# Fitting a minibinder to an alanine-rich face of NIF3

The surface this binder covers is mostly helical and rich in alanine, with a few acidic and larger hydrophobic side chains, and loops that contribute histidine, serine and tyrosine. It belongs to NGG1p interacting factor NIF3, from Actinomycetes.

Target sequence: MLVIVCFVPLSHADAVRAALAGAGAGAMGAYTACSFSSSGEGRFRPEAGSTPFVGAEGQISVVDEVRVECVCPRELARAALEAMIAAHPYEEPAYHCYEALTLADLG

The starting design is an 85-residue minibinder: SKKERREAMMEELKKLVQWLVENKGVSENVAKGYIAFLEYFLNNGTAEELFQMVQKFLKRNGAYEDFQDKISDEQLLEALKEAMR

On the binder's second helix, Val30, Tyr34, Ala36, Phe37, Tyr40 and Phe41 meet the target, joined by Met53 and Lys56 from the third. Each trial makes one or more substitutions in the running best, initially this design, and is compared with it. All structures and binding effects described here are computed, not measured in a laboratory.

## 1. What does Gly33Trp do?

Gly33Trp brings a large predicted loss. The binder's Gly33 lightly brushes target Ala19, Gly22, Ala23 and Ala83, while the tryptophan variant cannot be placed reliably on the target. Having no side chain, glycine probably lets the helices approach more closely than a bulky indole ring allows.

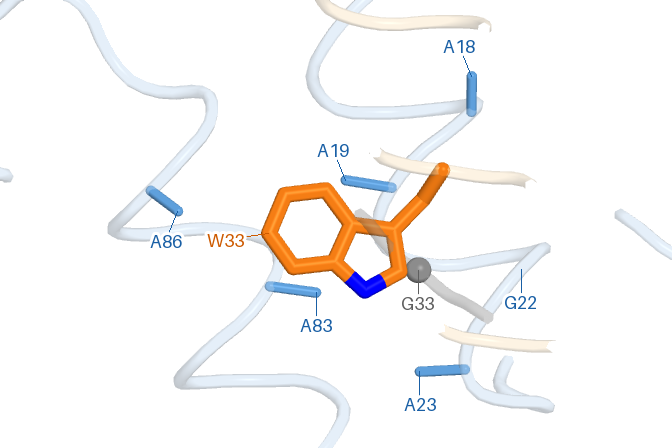
Gly33Trp, with the old residue in gray, the new one in orange and target residues, including Ala19, Gly22, Ala23 and Ala83, in blue. Each close-up shows one of several predicted models, with close polar atoms joined by dashes; a bond that most other predictions lack is treated as absent in the text.

## 2. How do Ala36Leu, Phe37Met and Arg60Tyr fare together?

With Ala36Leu, Phe37Met and Arg60Tyr, predicted affinity falls sharply. In the running best, Ala36 rests against target Ala18, Phe37 covers target Ala19, Ala86 and Ala87, and Arg60 grazes target Ile85 and Ala86. The variant has no dependable binding position, so its contacts cannot tell us which substitution is responsible.

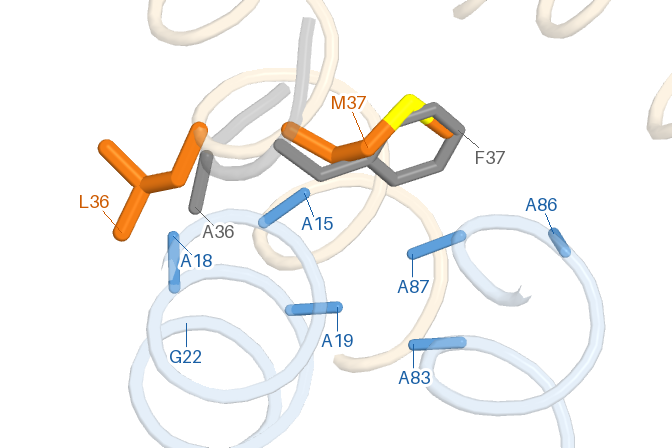
Phe37Met and Ala36Leu, with target Ala18, Ala19, Ala86 and Ala87.

## 3. What happens with Lys56Tyr?

Lys56Tyr is predicted to be very harmful. The binder's Lys56 forms hydrogen bonds with the target backbone at Ile85, His88 and Tyr90, and with tyrosine no convincing complex emerges. Lysine's flexible chain ends in an ammonium group that can serve several carbonyl oxygens at once, which a hydroxyl on a rigid ring presumably cannot match.

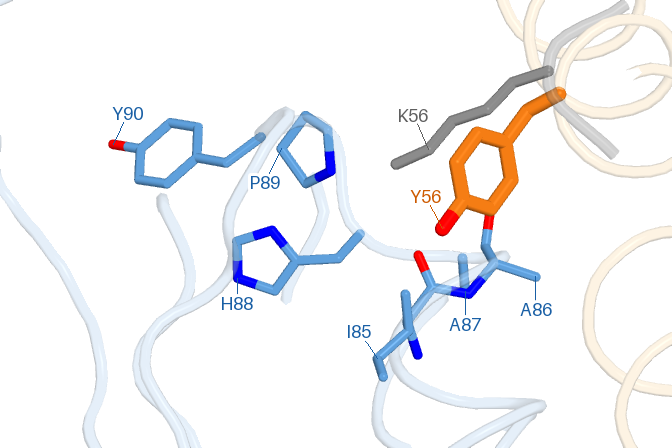
Lys56Tyr laid onto the earlier design's pose, near target Ile85, His88 and Tyr90.

## 4. What comes of Asn29Met, Lys32Tyr and Phe37Ile?

The combination of Asn29Met, Lys32Tyr and Phe37Ile underperforms badly in silico. Binder Asn29 and Lys32 only skim the target, both near Gly22 and Ala23, whereas Phe37 sits against its alanines. The variant's placement is uncertain, and the effects of the substitutions cannot be separated.

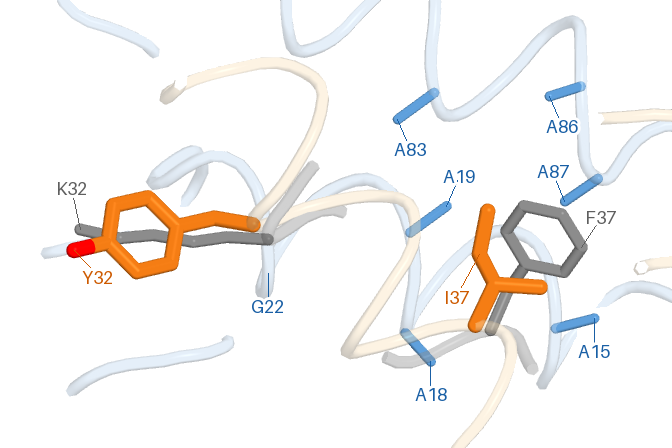
Phe37Ile and Lys32Tyr, with target Ala19, Gly22, Ala86 and Ala87.

## 5. How do Val30Ile, Phe37Leu and Arg60Leu compare?

Val30Ile, Phe37Leu and Arg60Leu are predicted to diminish binding greatly. Ile30 keeps valine's contacts with target Ala79 and Glu82. Leu37 holds target Ala87 and reaches Ala15 but gives up Ala19 and Ala86, while binder Leu60, Lys56 and Phe57 gain contact with target Ala86.

Elsewhere, binder Tyr34, Ala36 and Met53 lose their packing against target Ala83, Ala18 and Ala87, respectively. The interface appears to shift, and the new contacts apparently do not repay the old.

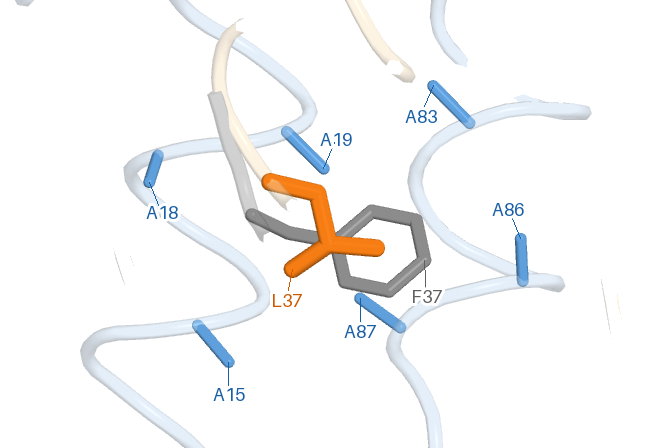
Phe37Leu among target Ala15, Ala19, Ala86 and Ala87.

## 6. What is the effect of Val30Arg?

Predicted affinity falls steeply with Val30Arg. The binder's valine lies against target Ala79 and Glu82. Arginine could in principle pair with that glutamate, but the variant finds no trustworthy bound arrangement. A compact hydrophobic side chain may simply fit here better than a long, charged one.

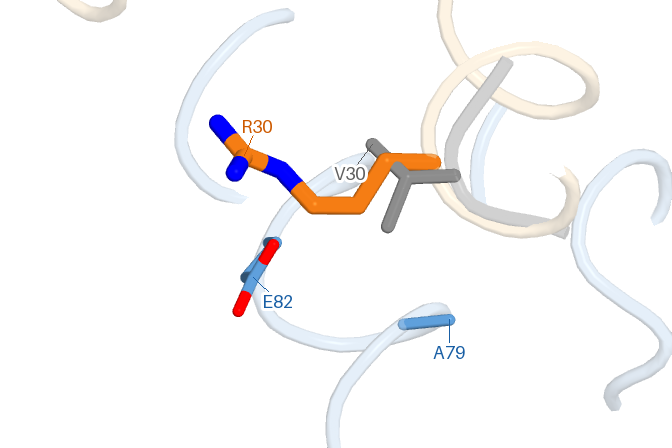
Val30Arg superimposed on the earlier design's pose, beside target Ala79 and Glu82.

## 7. How does Gly33Asn fare?

Gly33Asn produces a large predicted loss. Glycine's light contacts around target Ala19 and Ala23 give way to a complex that cannot be modelled with confidence. Asparagine is much smaller than tryptophan, so their shared outcome suggests there is little room for even a modest side chain.

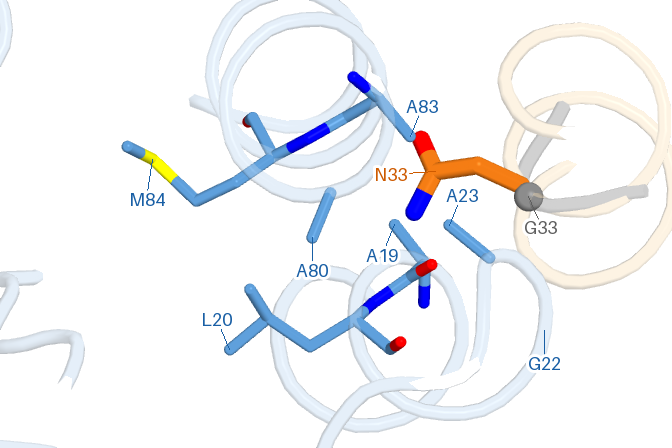
Gly33Asn laid onto the earlier design's pose, with target Ala19, Gly22, Ala23 and Ala83.

## 8. What does Met53Ile change?

Met53Ile is predicted to diminish binding severely. Binder Met53 contacts target Ala87, and the isoleucine variant has no well-defined position. Both side chains are hydrophobic, so shape is the likely issue: methionine is long and flexible, whereas isoleucine branches near the backbone and has less reach.

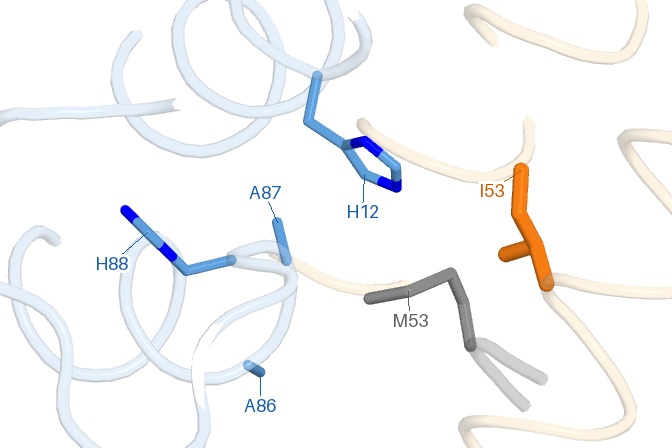
Met53Ile, with target His12, Ala86, Ala87 and His88.

## 9. What follows from Phe37Ser, Tyr40Phe and Lys56His?

Together, Phe37Ser, Tyr40Phe and Lys56His underperform by a wide margin in silico. They put a polar group against the target's alanines, remove the hydroxyl from the ring over target Asp14 and Ala15, and replace the backbone-binding lysine. No reliable new contacts can be read. Losing the lysine is a plausible contributor given trial 3, but it is not isolated here.

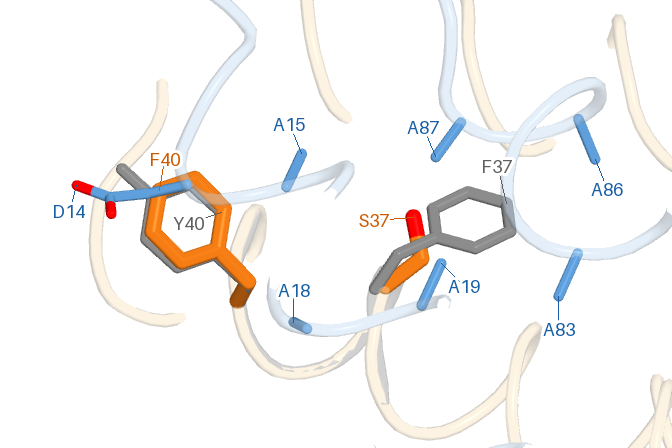
Phe37Ser and Tyr40Phe overlaid on the earlier design's pose, with target Asp14, Ala15, Ala19 and Ala87.

## 10. Where do Gly33Val, Tyr40Lys and Arg60Ile lead?

Gly33Val, Tyr40Lys and Arg60Ile lead to a large predicted loss. The binder gives up its close-fitting glycine, its ring over target Asp14 and Ala15, and an arginine that makes only glancing contact. How it would then dock is unresolved. Crowding at position 33 would fit the earlier substitutions there, though the other changes may contribute.

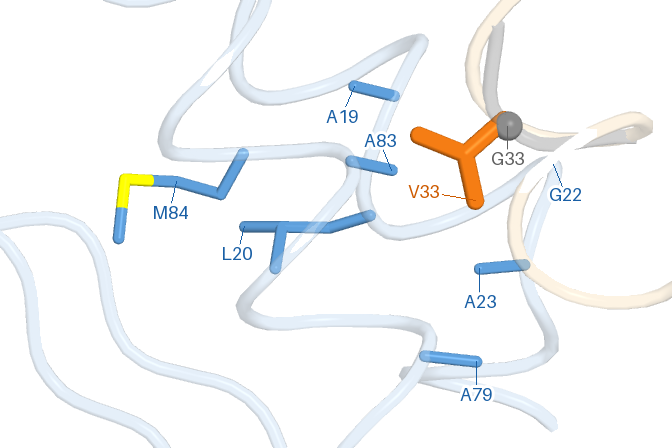
Gly33Val laid onto the earlier design's pose, near target Ala19, Gly22, Ala23 and Ala83.

## 11. What happens with Tyr40Asn?

Tyr40Asn is predicted to be highly harmful. The binder's tyrosine spreads across target Asp14 and Ala15, and the asparagine variant lacks a credible bound position. A short polar side chain probably cannot cover the same surface.

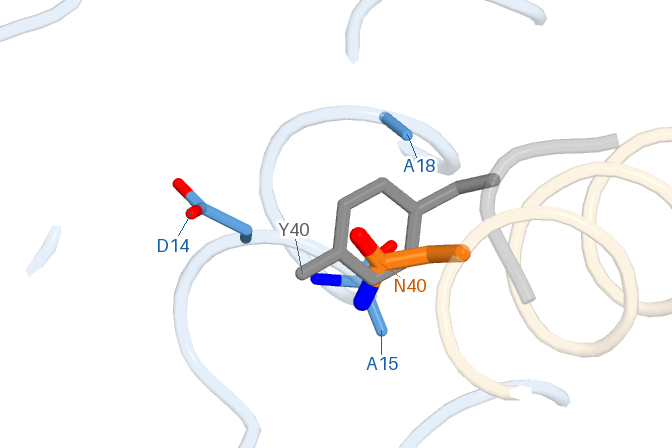
Tyr40Asn beside target Asp14, Ala15 and Ala18.

## 12. How do Phe37Ile, Tyr40Arg and Met53Val perform?

Predicted affinity falls far with Phe37Ile, Tyr40Arg and Met53Val. The original side chains together cover target Asp14, Ala15, Ala19, Ala86 and Ala87, while their replacements cannot be located with any certainty. Valine at 53 is short and branched, like the isoleucine of trial 8, which may explain part of the loss.

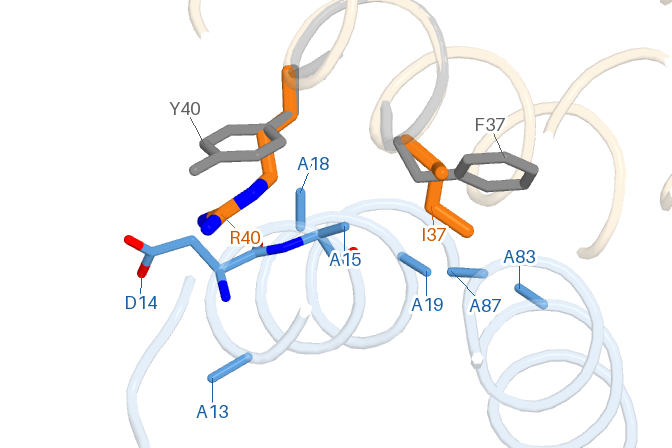
Phe37Ile and Tyr40Arg superimposed on the earlier design's pose, with target Asp14, Ala15, Ala19 and Ala87.

## 13. What does Lys56Ile do?

Lys56Ile underperforms heavily in silico, so the starting design remains the running best. Isoleucine's side chain cannot donate lysine's hydrogen bonds to the backbone of target Ile85, His88 and Tyr90, and the modelled complex is unreliable. As with tyrosine, hydrophobic bulk seems a poor substitute for the ammonium group.

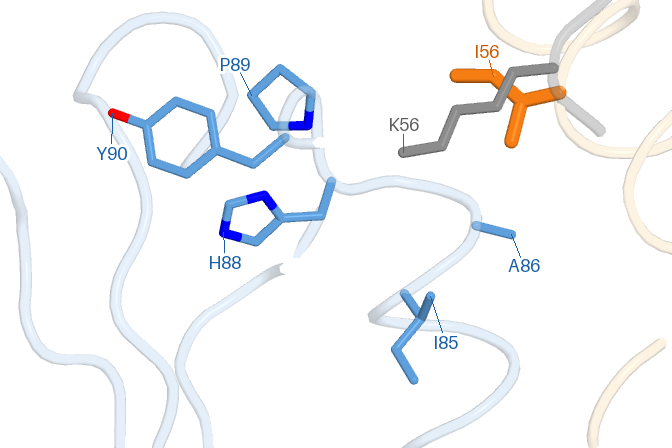
Lys56Ile overlaid on the earlier design's pose, near target Ile85, His88 and Tyr90.

## 14. What is the effect of Phe57Ile?

Phe57Ile gives a predicted gain and is carried forward as the running best. Binder Phe57 has no consistent contact with the target, and Ile57 only grazes target Ala86. However, binder Lys56 and Arg60 now also settle against that alanine. The benefit may be indirect, with the smaller side chain letting the third helix seat more snugly.

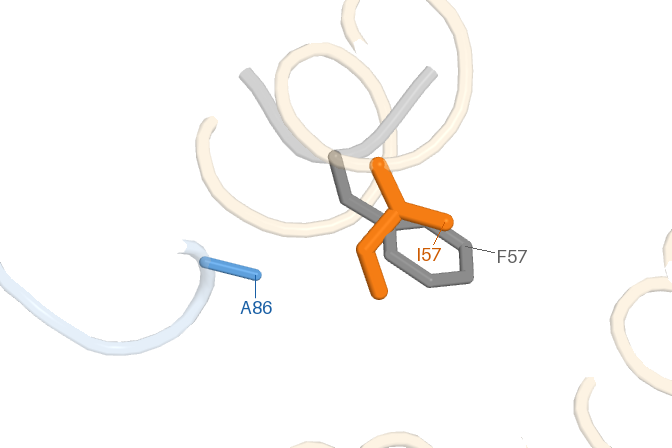
Phe57Ile next to target Ala86.

## 15. What comes of Asn29Lys, Phe37Ala and Tyr40Trp?

Asn29Lys, Phe37Ala and Tyr40Trp are predicted to boost binding greatly, and they join Phe57Ile in the running best. Lys29 leans on target Leu76, which asparagine only brushes. Ala37 retains target Ala19 while giving up Ala86 and Ala87, and Trp40 covers target Asp14 and Ala15 as tyrosine does.

Binder Phe41 and Glu49 add packing against target His12, and binder Met53 reaches target Ala86 as Arg60 leaves it. A smaller residue at 37 may let its neighbors close in while the broader ring at 40 supplies surface, but no single substitution can take the credit.

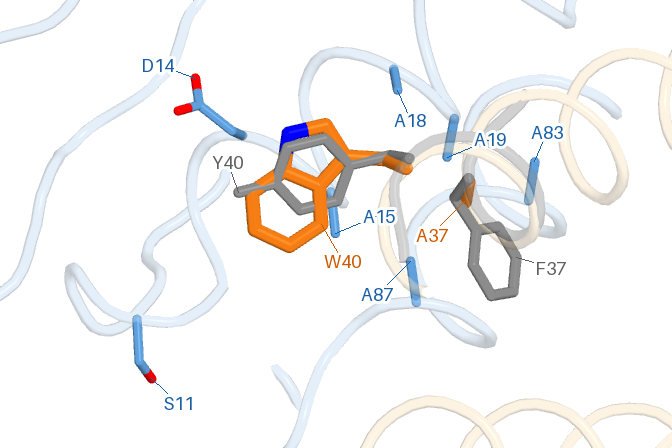
Phe37Ala and Tyr40Trp, with target Asp14, Ala15, Ala19 and Ala87.

## 16. How do Lys29Arg, Lys56Val and Arg60Lys fare?

Lys29Arg, Lys56Val and Arg60Lys cause a large predicted loss and are not kept. Arg29 trades target Leu76 for Ala79 and a salt bridge with Glu82. Val56 makes only faint contact, and Lys60 takes over the hydrogen bonds to the backbone of target Ile85, His88 and Tyr90.

Gone are binder Arg60's salt bridge with target Glu82 and packing against Ile85, along with binder Glu49's contact with target His12. Supplying the backbone bonds from another position apparently does not offset the lost packing.

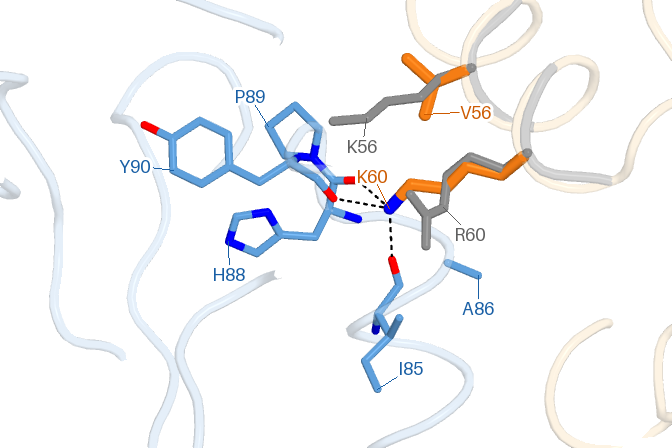
Lys56Val and Arg60Lys, with the old binder laid onto the new pose, near target Ile85, His88 and Tyr90.

## 17. What do Trp40Glu, Phe41Thr and Glu49Gln change?

Trp40Glu, Phe41Thr and Glu49Gln are predicted to be roughly harmless, and the running best stays as it is. Glu40 contacts target Asp14 and Ala18, bringing its negative charge close to the aspartate's. Thr41 leaves target His12 and only skims Ala15, while Gln49 keeps the His12 contact. Binder Ile57 gains packing against target Ala86 as Met53 loses it. These contacts do not explain why removing both rings costs so little.

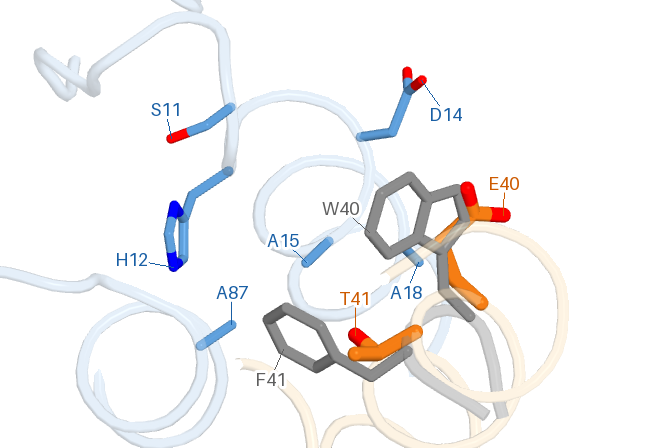
Trp40Glu and Phe41Thr, with target His12, Asp14, Ala15 and Ala18.

## What this target wants from a binder

The best design overall comes from trial 15 and carries Asn29Lys, Phe37Ala, Tyr40Trp and Phe57Ile. It far outperforms the start in silico, and its interface is predicted with confidence.

Final sequence: SKKERREAMMEELKKLVQWLVENKGVSEKVAKGYIAALEWFLNNGTAEELFQMVQKILKRNGAYEDFQDKISDEQLLEALKEAMR

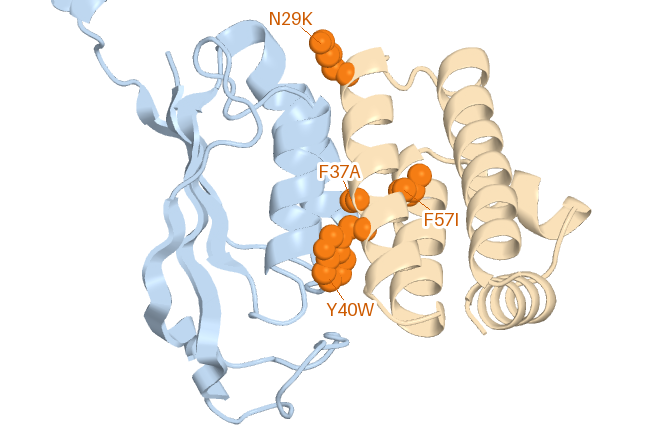
The whole final complex, with the target in pale blue, the binder in pale orange and side chains that differ from the start as orange spheres.

The predictions favor a second helix that lies close to the target's alanines, with glycine at binder position 33 and compact valine at 30. In the best design, Tyr34, Ala36 and Ala37 cover more of that surface, Lys29 meets target Leu76, and Trp40 lies over target Asp14 and Ala15. Lys29, Ala37 and Trp40 are supported only as a set, and rings at 40 and 41 appear dispensable in at least one combination.

On the third helix, the predictions favor flexible methionine at 53, isoleucine over phenylalanine at 57, and lysine at 56 to bond with the backbone of target Ile85, His88 and Tyr90. Binder Arg60 adds a modelled salt bridge with target Glu82. The changes they most clearly argue against are larger residues at 33, arginine at 30, asparagine at 40, a side chain branched near the backbone at 53, and replacing Lys56.